Designing a nanobody against a TonB C-terminal domain protein

The target is a TonB C-terminal domain-containing protein from Sphingomonadales: MPRTSQSPAAEAPQAYGPAFTPAPGDTPQIAGSGPNGEPLYAARWYRRPYDDELAGYLSTAQGPGWGLIDCRTAPDFRVEDCVVVGESPRGSGLGKAVQAAAWQFKVRPPQRGGRPMVGEWVRIRIDYQLRPRANRFEG

The starting nanobody, numbered sequentially along its chain, is: QVQLQESGGGLVQAGGSLRLSCAVSGISVSDNFVYWYRQAPGKQRELVAIIADNGRTYYADSAKGRFTISRDNTKNTVYLQMDNLKPEDTAVYYCNAPVNGRLYWGQGTQVTVSS

Backbone model:
């Protein structure tokens, strides 16, 4: 059965409001969850992937389109344990291509109260646009 | 447990050929991306070739027209056929597989191309 909405237990609307006031540097939690119901955060690049880090992987898929993965943040701005959560077009292979490239990603861990929360889950989207041979991949 | 083991490296004269093998266990090569990277002394690691789970391939500019990545699903093995080798192809070649966001590496096999 697919997950159809946000985490059922964590998103009660009746008392919605911060139990804490988010600090300016706090990473927003987003709808949805990691594979085992973990809190899910917006991804922030430490360094955006270079075109040559992506082009080989994405060219094996049937783009243009996008791939969407959820990954656990790891030391040294790495991500691990990435799972495919979506792709467009359906059946394109873009999700798996993004997942295959993810070992190269440099992602800041989510932050709360000024502290990095290594091990927390982030959602990463990579857009793949087909351009003439002389152009750059942009993700 | 995913393991990758490279073999087939060696010393070869310029213009020659080698075939590298990557024996894979713990996953199926038909269901996963497998790549070859290489690293020459004092240089950064560079991508050589990719074979995707769907069988499509990608080659770096330095490899196009000379190298061919392939796989044998019954032996669960990925190959890199390297033809018309040049001294600048001298490097340790690594077979890699990213599985569930983790990157698995082999130990590497040395390729040395003499002029």
């Amino acid at each position: 059965m697919p997950r159809t909405s946000q985490s059922p237990a964590a998103e009660a609307p009746q008392a919605y409001g911060p139990a804490f006031t988010p600090a300016p540097g706090d990473t927003p939690q987003i709808a949805g969850s990691g594979p085992n119901g973990e809190p899910l955060y917006a991804a922030r690049w430490y360094r955006r992937p270079y075109d040559d880090e992506l082009a080989g992987y994405l060219s094996t898929a049937q783009g243009p389109g996008w791939g969407l993965i959820d990954c656990r943040t790891a030391p040294d701005f790495r991500v691990e344990d990435c799972v495919v959560v979506g792709e467009s077009p359906r059946g394109s292979g873009l999700g798996k291509a993004v997942q295959a490239a993810a070992w190269q990603f440099k992602v800041r861990p989510p932050q709360r109260g000024g502290r990095p929360m290594v091990g927390e889950w982030v959602r990463i989207r990579i857009d793949y646009q087909l351009r003439p041979r002389a152009n750059r991949f942009e993700g | 447990q995913v393991q990758l083991q490279e073999s087939g490296g060696g010393l070869v004269q310029a213009g020659g050929s080698l075939r590298l093998s990557c024996a894979v266990s713990g996953i199926s090569v038909s269901d996963n991306f497998v790549y070859w990277y290489r690293q020459a002394p004092g240089k950064q690691r560079e991508l050589v070739a990719i074979i995707a789970d769907n069988g499509r391939t990608y080659y770096a500019d330095s490899a196009k027209g000379r190298f061919t990545i392939s796989r044998d699903n019954t032996k669960n093995t990925v190959y890199l056929q390297m033809d018309n080798l040049k001294p600048e192809d001298t490097a340790v070649y690594y077979c890699n597989a990213p599985v569930n966001g983790r990157l698995y590496w082999g130990q590497g096999t040395q390729v040395t191309v003499s002029s």

All structures and binding outcomes described here are computed predictions, not measurements.

The first mutant carries L103I in the nanobody's CDR3 loop, where Leu103 rests against the target's Trp103. It is expected to bind about as well as the start, which remains the working design. Ile103 meets the same ring, the nanobody's Trp105 joins it there, and its Arg102 gains a salt bridge to target Glu80. These added contacts bring no clear advantage.

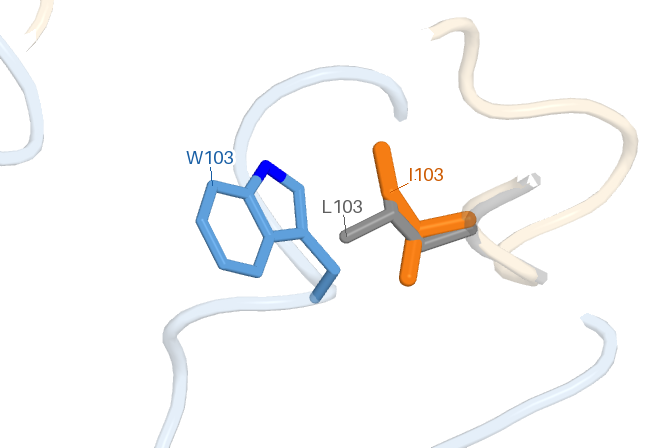
L103I beside target Trp103, with the old side chain in gray, the new one in orange and the target in blue. Each close-up shows one of several predicted models, with close polar atoms joined by dashes; only those that persist from model to model count as bonds in the text.

Next comes I50L/L103M. Ile50, in CDR2, lies against Gly56 and Tyr57 on a target helix, while Leu103 touches target Trp103. Predicted binding is essentially unchanged, and neither swap is kept. Both new side chains retain the old partners. Elsewhere the nanobody's Asn100 reaches target Asp81 and Gln99, while its Phe33 loses target Lys96. Hydrophobic residues of similar size seem acceptable at both positions.

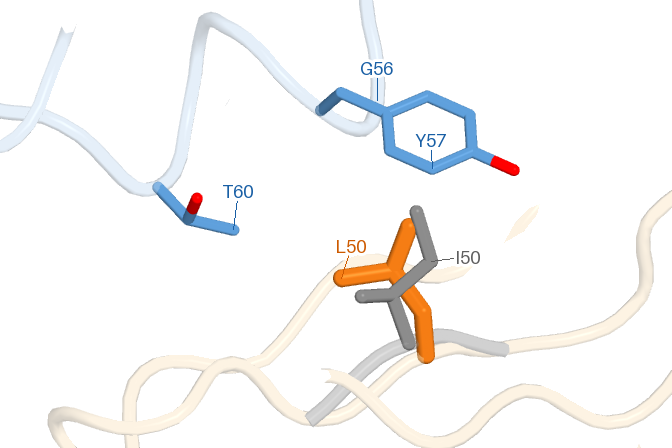
I50L with target Gly56, Tyr57 and Thr60.

I50S puts a small polar side chain in place of the isoleucine covering target Gly56 and Tyr57. This mutant is expected to be a far weaker binder and is discarded. It cannot be placed reliably on the target, so its contacts are unknown. Since leucine is tolerated here, the likely need is for enough nonpolar bulk to cover the helix surface.

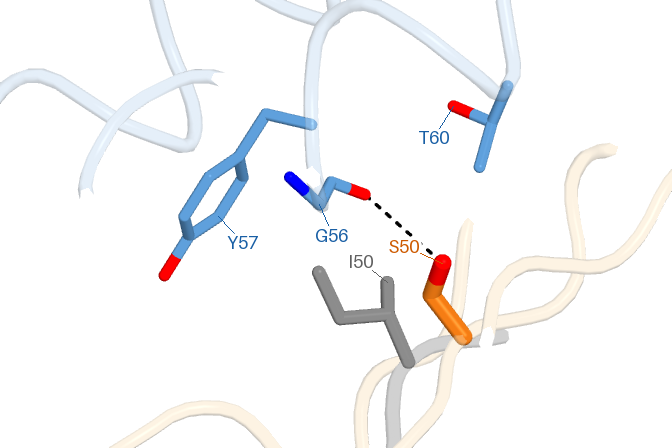
I50S with target Gly56, Tyr57 and Thr60.

S30R/Y35L alters CDR1. Ser30 has no consistent partner, whereas Tyr35 leans on target Tyr57 and hydrogen bonds to the backbone of target Ala100. The result is expected to be a stronger binder and becomes the working design. Arg30 also finds no lasting partner, Leu35 keeps the Tyr57 contact without the hydrogen bond, and the nanobody's Asp53 loses its salt bridge to target Lys96. Lost contacts do not explain a gain. A smaller residue at 35 may let the surfaces settle together more easily, but the effects of the two swaps cannot be separated.

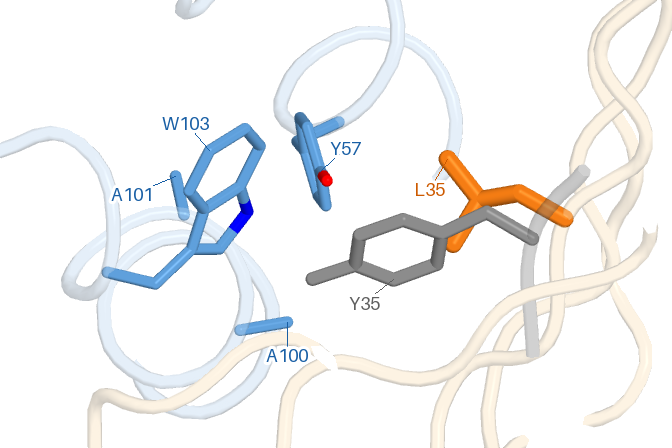
Y35L among target Tyr57, Ala100, Ala101 and Trp103.

In L35Y/R102K, tyrosine replaces the leucine touching target Tyr57, and lysine replaces a CDR3 arginine that pairs with target Glu80 while lying near the like charge of target Arg78. A weaker binder is expected, so the working design stands. Tyr35 regains its hydrogen bond and also touches target Trp103, and the Asp53 salt bridge returns. Lys102 touches Glu80 without forming a salt bridge. Either the bulk at 35 or the lost charge pair could be responsible.

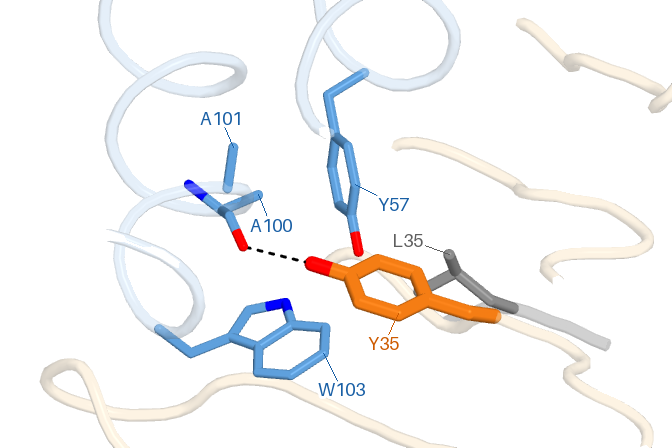
L35Y among target Tyr57, Ala100, Ala101 and Trp103.

A52V enlarges a CDR2 alanine that sits against target Thr60. The mutant is expected to bind more weakly, and alanine stays. Val52 still touches Thr60, and the nanobody's Asp53 again pairs with target Lys96, so no missing contact accounts for the decline. Valine branches close to the backbone and probably crowds a space suited to a methyl group.

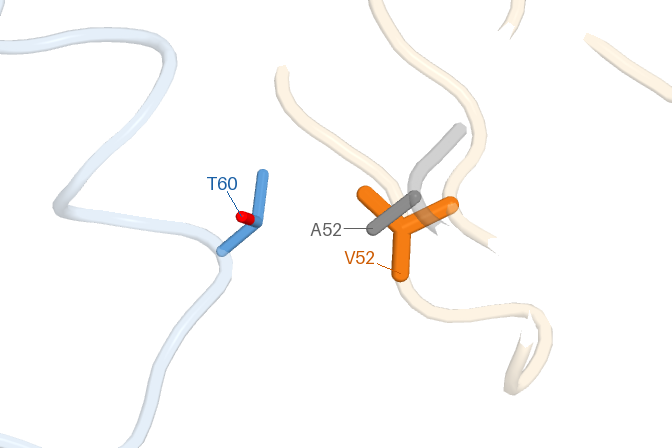
A52V beside target Thr60.

R56K changes a CDR2 arginine that lies along target Thr60 and Gln62 and hydrogen bonds to the Thr60 backbone. Expected binding stays about level, and the swap is not adopted. Lys56 keeps only the packing against Thr60, while the nanobody's Asp53 recovers its salt bridge. The arginine's extra interactions seem either to be worth little or to be offset by that pairing.

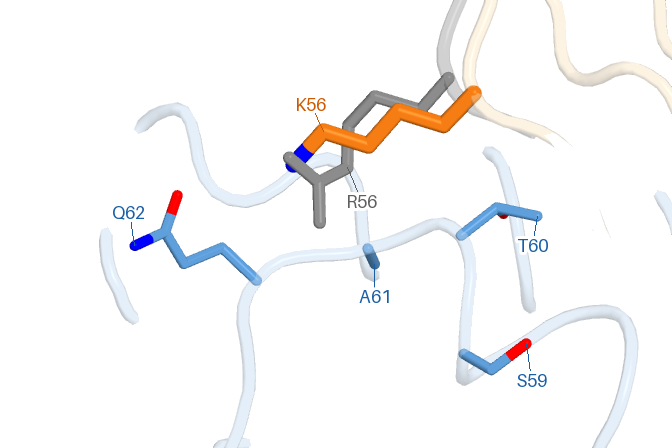
R56K near target Ser59, Thr60, Ala61 and Gln62.

L103I is now made in the design carrying Arg30 and Leu35, where Leu103 still meets target Trp103. This mutant is expected to be a stronger binder, and it becomes the working design. Ile103 holds the contact, and the nanobody's framework residue Trp105 also settles against the target tryptophan. Isoleucine's shape may help the two side chains share the ring. The same contact appears in the first mutant without benefit, however, so the value of this swap apparently depends on the surrounding sequence.

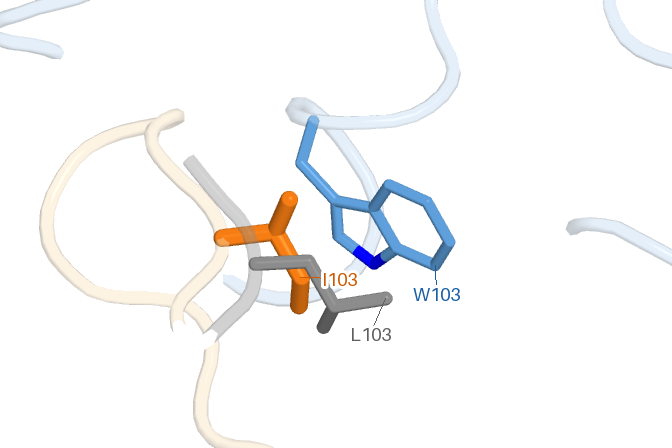
L103I against target Trp103.

D53N/Y58H changes two CDR2 residues: Asp53, which here only grazes target Lys96, and Tyr58, which covers target Gly56. The pair is expected to make little difference to binding and is left behind. Asn53 remains at the fringe of Lys96, while His58 covers Gly56 and adds a hydrogen bond to target Ser59. The charge at 53 appears dispensable, and the new hydrogen bond may merely replace one made with water.

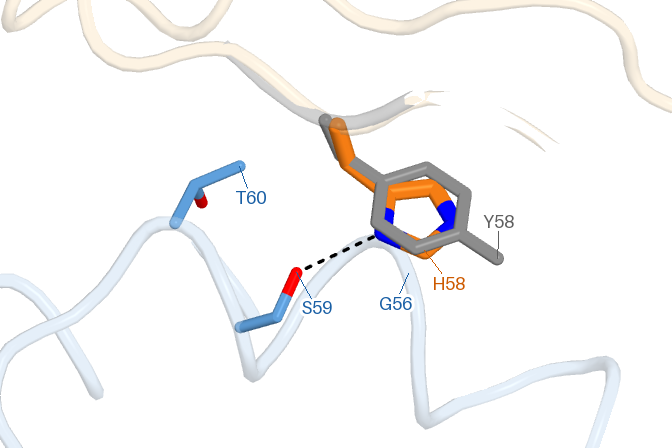
Y58H with target Gly56, Ser59 and Thr60.

D31N removes the charge from a CDR1 aspartate that has only a glancing contact with target Lys96. Neither a stronger nor a weaker binder is expected, and Asp31 is retained. Asn31 is just as marginal, and the nanobody's Asn54 loses its hydrogen bond to the backbone of target Thr60. Both the charge and that bond seem to contribute little.

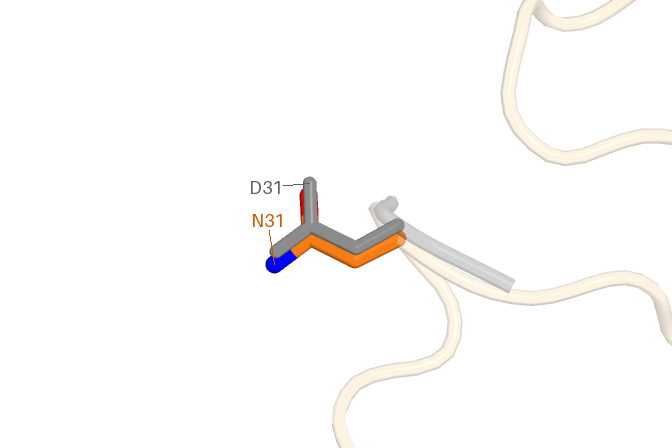
D31N, with no target residue close enough to be drawn.

L35G/N100G removes two side chains. Leu35 touches target Tyr57. Asn100, in CDR3, rests on target Asp81, hydrogen bonds to target Gln99, and pairs its backbone with that of target Asp81 and Cys82. The double mutant is expected to be a stronger binder and takes over as the working design. Gly35 has no persistent contact, Gly100 keeps only the backbone pairing, and the bond from the nanobody's Asn54 to target Thr60 disappears. Glycine permits backbone angles that other residues resist, which may ease the pairing at 100, and it may relieve crowding at 35. Either swap could supply the gain.

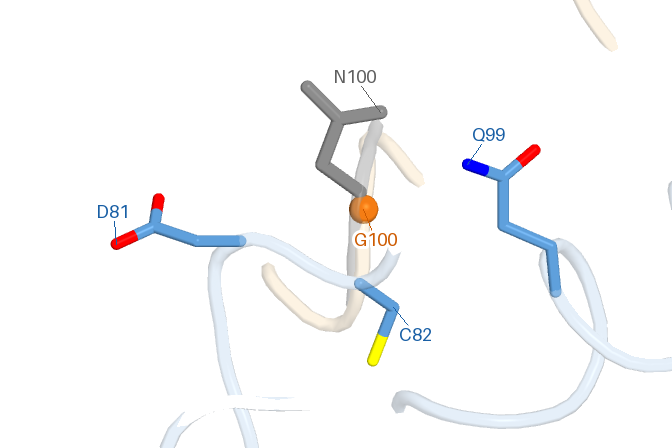
N100G with target Asp81, Cys82 and Gln99.

F33R replaces a CDR1 phenylalanine nestled among the target's helical residues Tyr57, Lys96, Ala97 and Ala100. A much weaker binder is expected, and the swap is rejected. Arg33 still touches Tyr57 and Ala97 and forms a hydrogen bond to target Thr60, but it gives up Lys96 and Ala100. A flexible, charged side chain is probably a poor substitute for a ring in this largely nonpolar hollow.

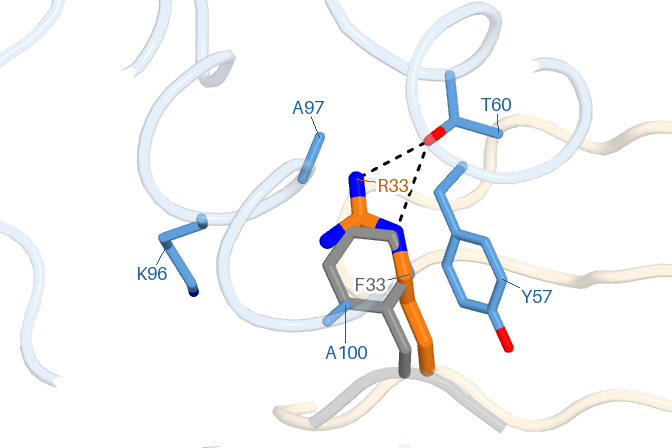
F33R among target Tyr57, Thr60, Lys96, Ala97 and Ala100.

A52Y/G101L enlarges two small residues. Ala52 abuts target Thr60, and Gly101 in CDR3 brushes target Val79, Glu80, Cys82, Gln99, Ala102 and Trp103. This mutant is expected to bind far more weakly and is dropped. No dependable bound arrangement emerges, so the reason must be inferred from the working design. Even valine is unfavorable at 52, and a glycine so closely surrounded probably has no room for a side chain. Clashes at either site could be enough.

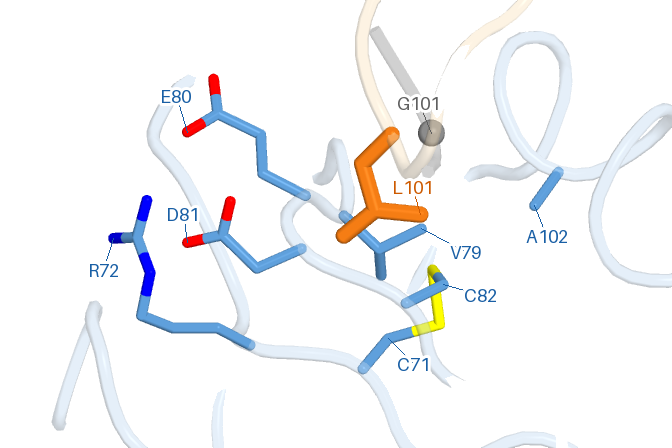
G101L laid onto the working design's pose, with target Cys71, Arg72, Val79, Glu80, Asp81, Cys82 and Ala102.

F33Y adds a hydroxyl to the ring lying among target Tyr57, Lys96, Ala97 and Ala100. It is expected to be a comparable binder, so Phe33 stays. Tyr33 preserves all of that packing and also touches and hydrogen bonds to target Thr60. Arginine reaches Thr60 too yet fares much worse, which suggests that the aromatic ring is what counts here.

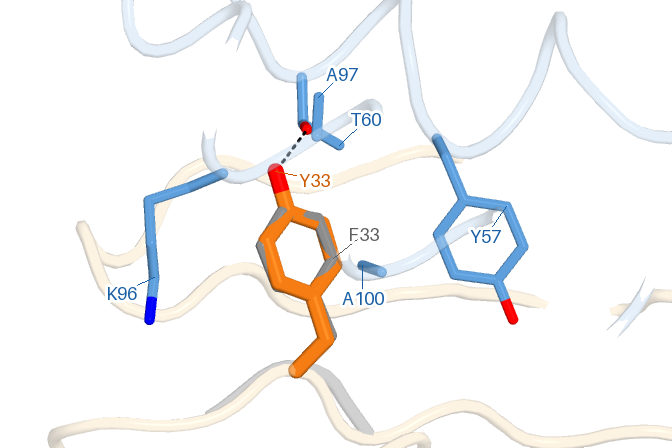
F33Y among target Tyr57, Thr60, Lys96, Ala97 and Ala100.

R56K/P98G exchanges the arginine that touches target Thr60 and bonds to its backbone, along with a CDR3 proline resting on target Ala100 and Trp103. Predicted binding hardly moves, and the working design is unchanged. Lys56 loses the hydrogen bond, and Gly98 only skims the proline's partners. The nanobody's framework Tyr37 now reaches target Trp103, which may make up for the lost packing.

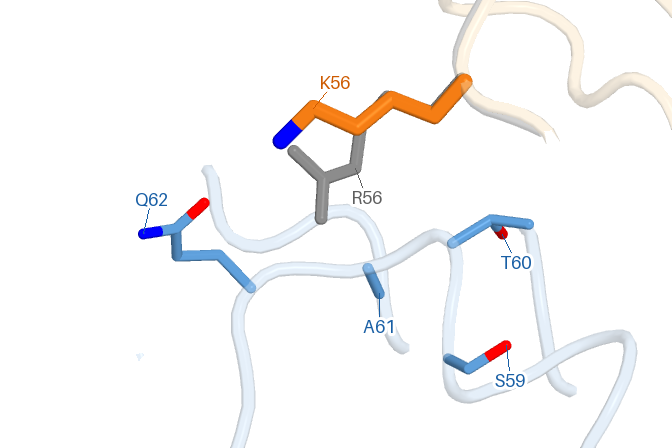
R56K alongside target Ser59, Thr60, Ala61 and Gln62.

G35Y/I103L restores two starting residues, replacing a glycine with no regular partner and the isoleucine on target Trp103. The mutant is expected to be a far weaker binder and is not kept. Tyr35 again touches target Tyr57 and bonds to the backbone of target Ala100, and Leu103 meets the target tryptophan. However, the nanobody's Pro98 and Trp105 leave that ring as its Tyr37 moves in, and its Arg102 no longer lies against target Glu80. Tyrosine at 35 may disturb the seating of CDR3, with leucine at 103 adding to the cost.

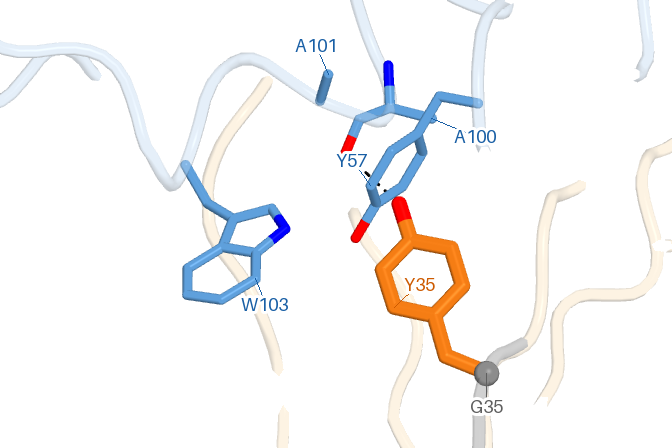
G35Y among target Tyr57, Ala100, Ala101 and Trp103.

F33S/Y58L replaces two aromatic residues, Phe33 amid target Tyr57, Lys96, Ala97 and Ala100, and Tyr58 over target Gly56. A weaker binder is expected, and both swaps are set aside. Leu58 still covers Gly56, but Ser33 retains only Tyr57, and several nearby contacts rearrange. The emptied hollow at 33 is the likelier cause, although a contribution from position 58 cannot be excluded.

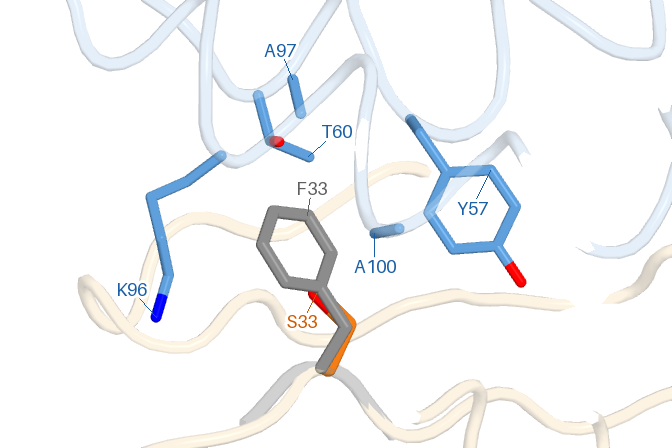
F33S among target Tyr57, Thr60, Lys96, Ala97 and Ala100.

The best design overall carries S30R/Y35G/N100G/L103I and is expected to be a far stronger binder than the start, with a confidently modelled interface. Its sequence is: QVQLQESGGGLVQAGGSLRLSCAVSGISVRDNFVGWYRQAPGKQRELVAIIADNGRTYYADSAKGRFTISRDNTKNTVYLQMDNLKPEDTAVYYCNAPVGGRIYWGQGTQVTVSS

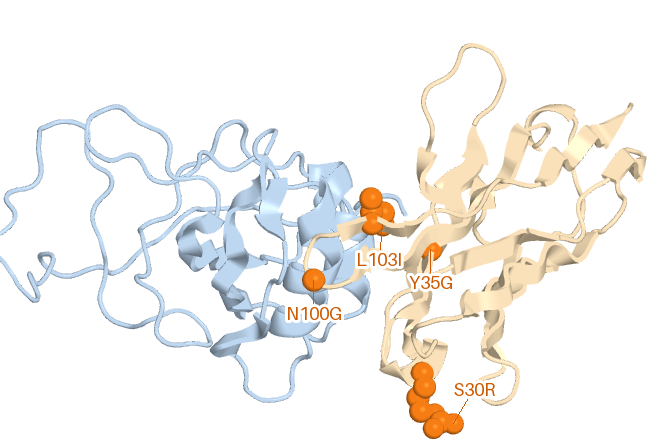
The final complex, with the target in pale blue, the nanobody in pale orange and the side chains that differ from the start as orange spheres.

Against this target, the predictions favor close nonpolar packing on the helices. The nanobody does best with an aromatic ring at 33 among target Tyr57, Lys96, Ala97 and Ala100, an isoleucine or leucine at 50 over target Gly56 and Tyr57, and a small alanine at 52 against target Thr60. Its Ile103 shares the target's Trp103 with Pro98 and Trp105, although the proline appears replaceable. In the best design, glycine at 100 pairs its backbone with target Asp81 and Cys82, Arg102 forms a salt bridge with target Glu80, and Tyr37 hydrogen bonds to target Tyr57.

The predictions argue against arginine at nanobody position 33, serine at 50 and added bulk at 52. On the evidence of paired swaps, they also disfavor serine at 33, tyrosine at 35 and a large side chain at 101. Conservative changes at 31, 53, 56 and 58 matter little. Throughout, a snug, uncrowded fit appears to do more for predicted binding than extra side-chain hydrogen bonds.